Substitutions in a nanobody against a Brenneria PIN domain nuclease

The target is a PIN domain nuclease from Brenneria: MMYLLDTNIFLFLAYSSEHLTEEEKNIIQDAENELYFSAASIWEVAIKYALNKPDFNINPDALRKGLFDNGFKELAVKGEHSLNLLNFPESLSKDPFNRMLIAQANYENLSLLRRIIK

The starting nanobody, numbered sequentially along its chain: DVQLVESGGGLVQPGGSLRLSCAASGRTISTYTMGWFRQAPGKEREFVVAIYPNGRTDDAVSLEGRFTISRDNAKNTVYLQINSLRPEDTAVYYCASLYFKIGVYLSDESSFDYWGQGTLVTVSS

Predicted starting complex, target first:
């Protein structure tokens, strides 16, 4: 299977893996699965890092390098992904990064691995 | 859980070579970072070399490239090739595994989750 990981999922994997469910761990650890992260997620982390908030000190360059070292593939953001947002209701999410991940996963026929948090 | 069992240790002459094996069971190691550490008598455990899932390796600079890690995913086994053996290489060698973490130093043994029991390498009397 080919999976696009939500930003929170690979942040849990990298820094707080005890918070992953067994199902999430099984998907990520299965050598038959291809795992992707979006450049949009790196952008989200870079924005948070640049804000210099006291509770967020994750270096986006180190994160990206570690993802490549661990066999993840980067999914670039294309104009077609941006245009694919038009095929989804604007009420789907107010988080622009989450909306991009949904559009990318749909356009590229990837399974989006994420949690829905109320 | 991952269980790790090292083998291949023994008595060797200075200048010789030795290959250690680390057989893994419980889970496939293809998605793990695998590493070798060593502990000489009376010293702290020190990092030797590690291999990432993508095949990239990191080694301790002080060991001058004499230690090479490799992985055989079909056999679920990791190897340590030790060349140009010296008396100071006498130590218990440990295999260790790390389930994916970012931003950790591989030289820090606390980064690794699972450990073998070790295999003794003795270089010359």
């Amino acid at each position: 299977m080919m999976y696009l990981l939500d930003t929170n999922i690979f942040l849990f994997l990298a820094y707080s893996s005890e918070h992953l469910t067994e199902e999430e761990k099984n998907i990520i650890q299965d050598a038959e699965n291809e795992l992707y992260f979006s450049a949009a997620s790196i952008w989200e982390v870079a924005i948070k890092y640049a804000l210099n908030k006291p509770d967020f000190n994750i270096n986006p360059d180190a994160l990206r390098k570690g993802l490549f070292d661990n066999g993840f593939k980067e999914l670039a953001v294309k104009g077609e992904h941006s245009l694919n947002l038009l095929n989804f209701p604007e009420s789907l999410s107010k988080d622009p990064f989450n909306r991009m991940l949904i559009a990318q996963a749909n356009y590229e026929n990837l399974s989006l691995l994420r949690r829905i948090i109320k | 859980d991952v269980q790790l069992v090292e083998s291949g240790g023994g008595l060797v002459q200075p200048g010789g070579s030795l290959r250690l094996s680390c057989a893994a069971s419980g889970r496939t190691i293809s998605t793990y970072t695998m590493g070798w550490f060593r502990q000489a008598p009376g010293k702290e455990r020190e990092f030797v070399v590690a291999i990432y899932p993508n095949g990239r390796t990191d080694d301790a600079v002080s060991l001058e490239g004499r230690f090479t890690i490799s992985r055989d995913n079909a056999k679920n086994t990791v190897y340590l090739q030790i060349n140009s053996l010296r008396p100071e290489d006498t130590a218990v060698y440990y295999c260790a595994s790390l389930y994916f973490k970012i931003g950790v130093y591989l030289s820090d043994e606390s980064s690794f989750d699972y450990w073998g029991q070790g295999t003794l390498v003795t270089v010359s009397s």

Every structure and binding outcome here is a computational prediction, not a measurement.

With N54→R + F100→R + I102→V in place, predicted binding is weaker than for the starting design, and the complex cannot be modelled reliably. Originally, N54 in CDR2 hydrogen-bonds to the target's F68 and D69, while F100 and I102 in CDR3 cover a largely nonpolar patch including target L13, A14, L63 and L67. Arginine probably suits that patch poorly, but the three effects cannot be separated.

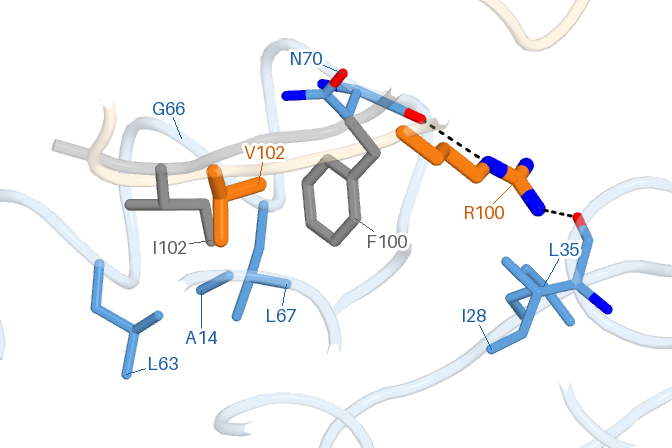
F100→R and I102→V near target A14, L63, L67 and N70, with old side chains gray, new ones orange and target residues blue. Only one of the repeated predictions is pictured each time, with dashes for its possible hydrogen bonds; a bond that most other predictions lack is treated as absent in the text.

I102→L alone yields a predicted binder equivalent to the starting design, which remains the current lead. Leucine keeps the backbone hydrogen bond to the target's A14 and still meets Y15, L63 and G66, losing only A62. Either isomer seems able to cover this surface.

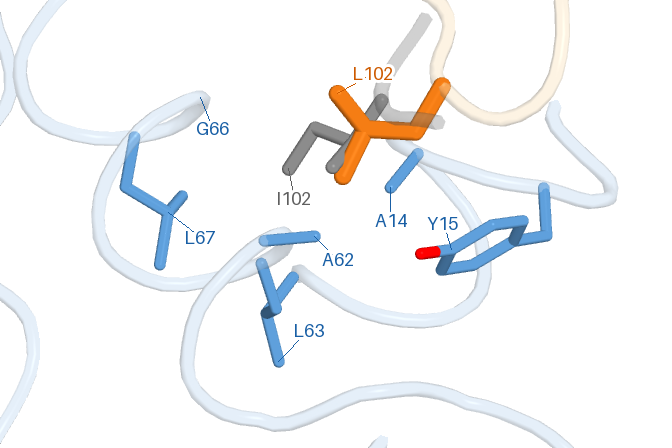
I102→L with target A14, Y15, A62, L63 and G66.

Predicted affinity after Y32→W, in CDR1, is essentially unchanged, so the lead stands. Either ring only grazes the target's Q29. Nearby, binder T31 gains contact with target A31, and binder N54 loses its hydrogen bond to target F68, to no net effect.

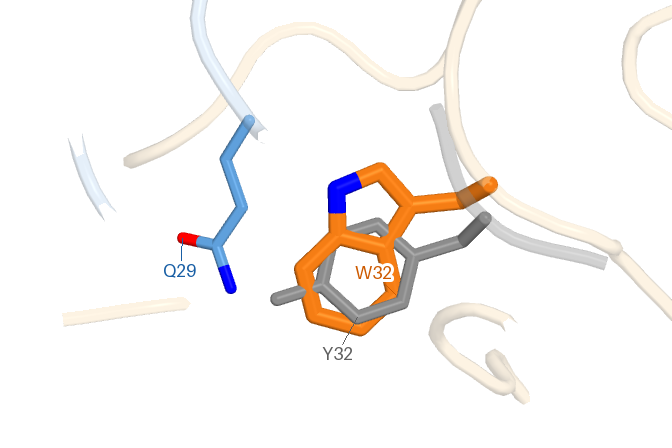
Y32→W beside target Q29.

With T31→D, the nanobody is expected to rank below the current lead. This CDR1 threonine rests against the target's Q29, and aspartate leaves no dependable model of the complex. Trading a small, neutral, branched side chain for a charge may spoil that fit.

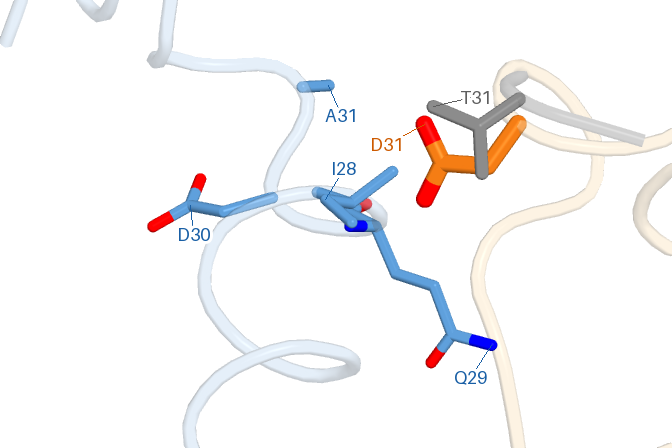
T31→D, laid onto the earlier design's pose, near target I28, Q29, D30 and A31.

With N54→A, modelled binding is stronger, and this design becomes the current lead. Alanine gives up the hydrogen bond to the backbone of target F68, yet still lies against D69 and keeps the main-chain hydrogen bond with it. The amide is evidently dispensable, and a methyl may fit more easily, though the contacts show no gain to explain the result.

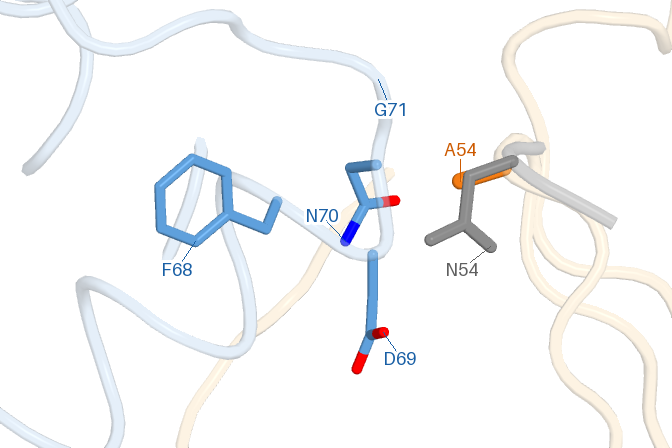
N54→A beside target F68, D69, N70 and G71.

T31→W + R56→K + I102→W, applied to the new lead, yields a far looser predicted binder whose placement is uncertain. In the lead, T31 now touches target A31, R56 in CDR2 forms a salt bridge with target D69, and I102 sits against target A14, Y15, L63 and G66. The tryptophans may be too bulky, or lysine a poor stand-in for arginine.

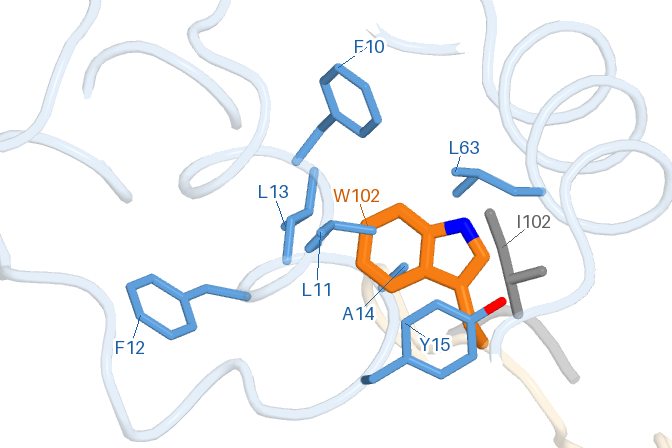
I102→W, laid onto the earlier design's pose, near target L13, A14, Y15 and L63.

Computed affinity after T31→N + P53→F + I102→L drops sharply, and no convincing complex emerges. Leucine at 102 was tolerated earlier, so suspicion falls on the other two. Asparagine makes the contact with target A31 more polar, while phenylalanine replaces a compact proline that meets target N70 and probably shapes CDR2.

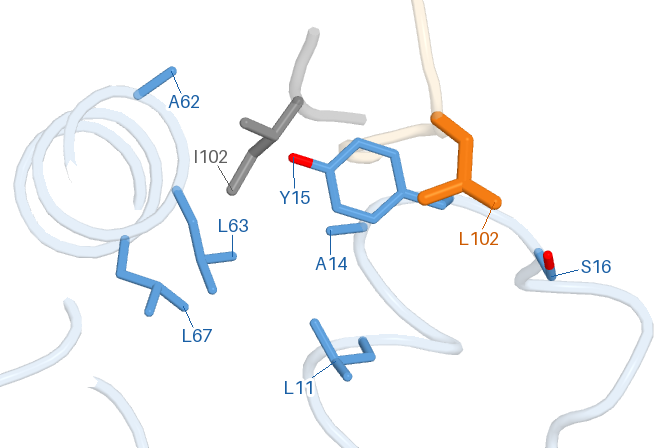
I102→L, laid onto the earlier design's pose, near target A14, Y15, L63 and L67.

With Y52→F, the nanobody is predicted to rank alongside the current lead, which is retained. Both rings at this CDR2 position lie against the target's D69, so the hydroxyl appears to add little.

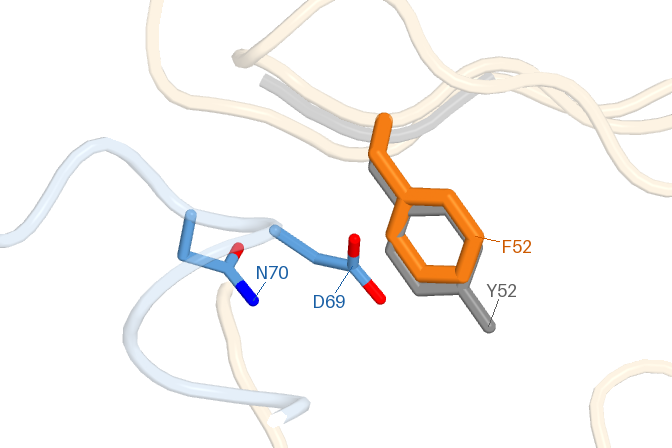
Y52→F beside target D69 and N70.

With A54→G in place, predicted binding is much weaker, and the binding mode is no longer well defined. Glycine could in principle make alanine's backbone hydrogen bond to target D69, but it has no methyl to rest there and makes the loop more flexible. Since asparagine also outperforms it, some side chain seems necessary.

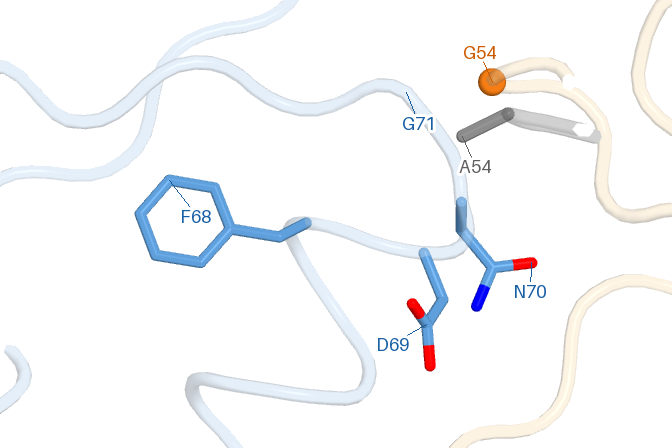
A54→G beside target F68, D69, N70 and G71.

F100→I yields a tighter binder in the model and becomes the current lead. Phenylalanine touched target L13, A14, L67, N70 and F72. Isoleucine lets go of A14 and L67, picks up I28 and Q29, and hydrogen-bonds to Q29 through its backbone.

The neighbors shift too. Binder I102 moves its backbone hydrogen bond from target A14 to L13, and binder Y99 leaves L13. At target Q29, the binder's R27 loses its hydrogen bond, Y32 closes in, and T31 is now hydrogen-bonded. The smaller, branched side chain plausibly lets the loops settle more snugly.

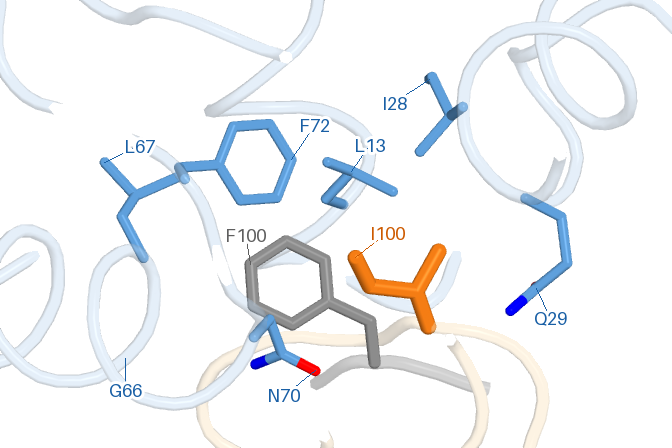
F100→I among target L13, I28, Q29, L67, N70 and F72.

Predicted affinity after T31→L + A54→Y + R56→H is greatly reduced, with no trustworthy docking arrangement. Leucine lacks the hydroxyl that T31 offers target Q29, tyrosine puts a large ring where a methyl met target D69, and mostly neutral histidine is unlikely to sustain the salt bridge to D69. Any of these could be responsible.

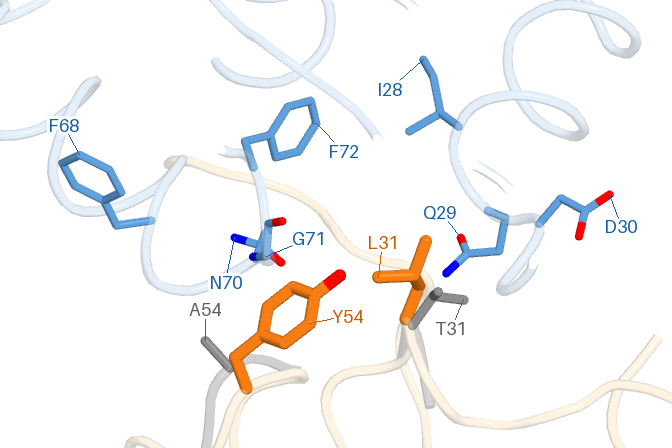
T31→L and A54→Y, laid onto the earlier design's pose, near target Q29, F68, N70 and G71.

With S30→I + T31→Y + Y52→F, the nanobody is expected to rank far below the current lead, and its position on the target is unresolved. Y52→F was harmless before, and binder S30 only brushes target A31. The likeliest cause is tyrosine disrupting T31's close fit to target Q29, though that is not isolated.

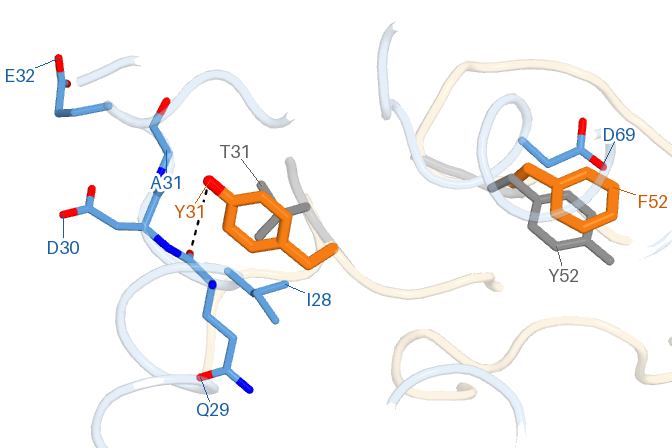
T31→Y and Y52→F with target Q29, A31 and D69.

With T33→H + Y52→F + Y99→G in place, modelled binding is much stronger, and all three are carried into the current lead. Histidine in CDR1, like threonine before it, scarcely reaches target N70, and F52 keeps the ring contact with target D69. In CDR3, Y99 lay against target K25 and Q29, whereas glycine only skims Q29.

Meanwhile, binder K101 gains a backbone hydrogen bond to target N70, and binder T31 loses its packing against target Q29 but stays hydrogen-bonded to it. Glycine may free CDR3 to adjust, or histidine may support the loops. Y52→F was neutral on an earlier lead, but no single substitution can be credited.

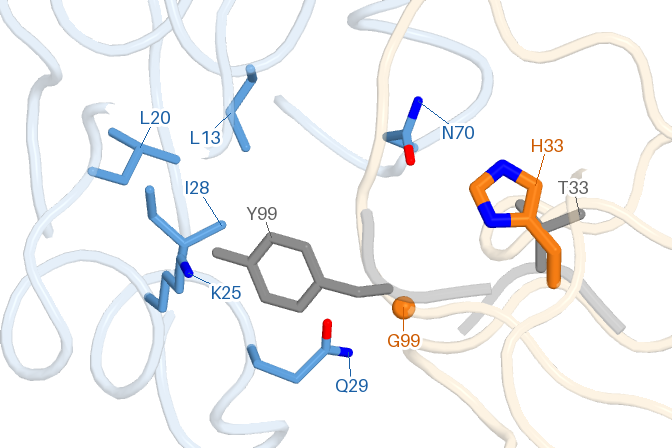
Y99→G and T33→H near target L13, K25, Q29 and N70.

R56→K yields a far looser predicted binder, with no well-determined complex. The positive charge is conserved, so the salt bridge to target D69 probably depends on arginine's reach and its flat guanidinium group. This substitution may also account for the earlier loss in combination with the tryptophans.

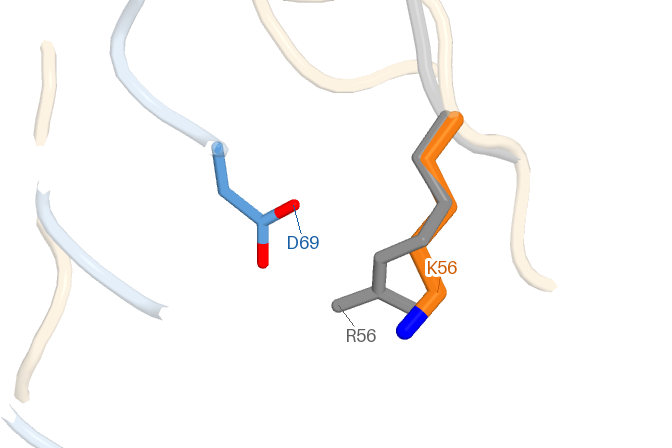
R56→K, laid onto the earlier design's pose, beside target D69.

Computed affinity after H33→F + F52→R + I102→L falls steeply, and the nanobody has no reliable placement. Phenylalanine removes a polar group near target N70. Arginine might seem a natural partner for target D69, but it sacrifices the ring, and binder R56 already supplies that charge. I102 now meets target L13, A14, L63, G66 and L67, so leucine's earlier tolerance may not carry over. The cause remains open.

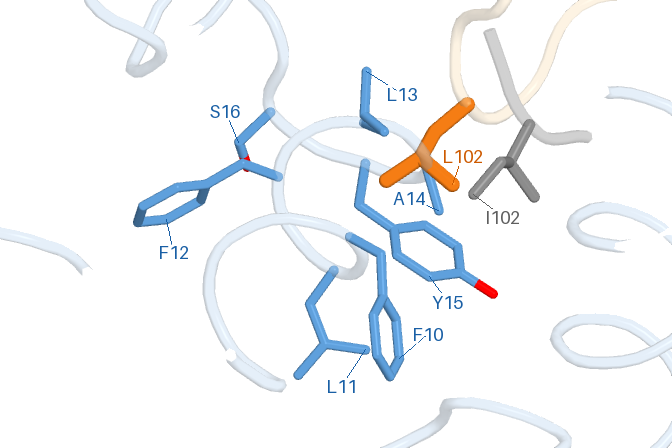
I102→L, laid onto the earlier design's pose, near target L13, A14 and Y15.

With T31→S, the nanobody is predicted to rank far below the current lead, and the modelled interface becomes uncertain. Threonine hydrogen-bonds to both the side chain and backbone of target Q29 and touches target A31. Serine keeps the hydroxyl, so the missing methyl probably matters, by filling space or holding the hydroxyl in position.

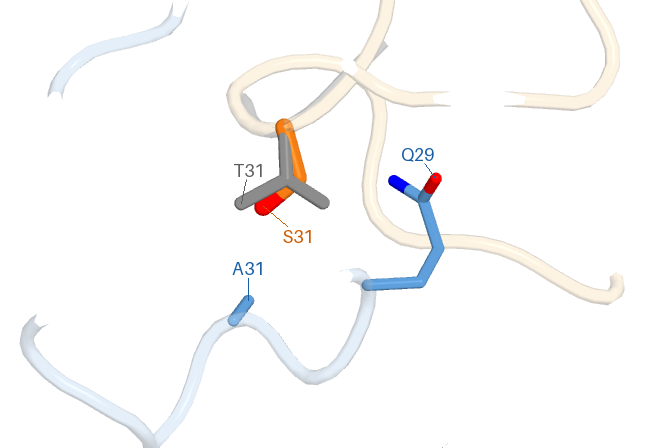
T31→S, laid onto the earlier design's pose, beside target Q29 and A31.

The best design overall carries T33→H + Y52→F + N54→A + Y99→G + F100→I. It has a confidently modelled interface and is predicted to bind far better than the starting nanobody.

Its sequence is: DVQLVESGGGLVQPGGSLRLSCAASGRTISTYHMGWFRQAPGKEREFVVAIFPAGRTDDAVSLEGRFTISRDNAKNTVYLQINSLRPEDTAVYYCASLGIKIGVYLSDESSFDYWGQGTLVTVSS

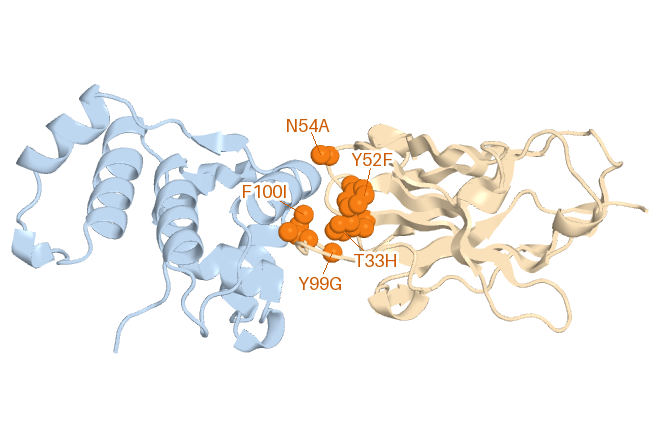
The final complex, with the target pale blue, the binder pale orange and side chains that differ from the start as orange spheres.

The predictions favor medium-sized aliphatic side chains in CDR3 against the target's nonpolar helical surface. Isoleucine at binder position 100 does better than phenylalanine beside target L13, I28 and F72. Isoleucine at 102 covers target L13, A14, L63 and L67, with leucine an equal only when tried alone on the starting design. Histidine at 33 and glycine at 99 are supported as part of a combination.

Around this core, the models favor precise polar contacts. Target Q29 prefers threonine at binder position 31, where every design with a replacement fares worse. Target D69 is best served by arginine at 56, alanine at 54 and either aromatic ring at 52, while N70 meets binder P53 and the backbone of K101. The clearest things to avoid are serine or aspartate at 31, glycine at 54 and lysine at 56. Bulky residues at 31, 53, 54 or 102 and arginine at 52 or 100 also look unfavorable, although they appear only alongside other substitutions.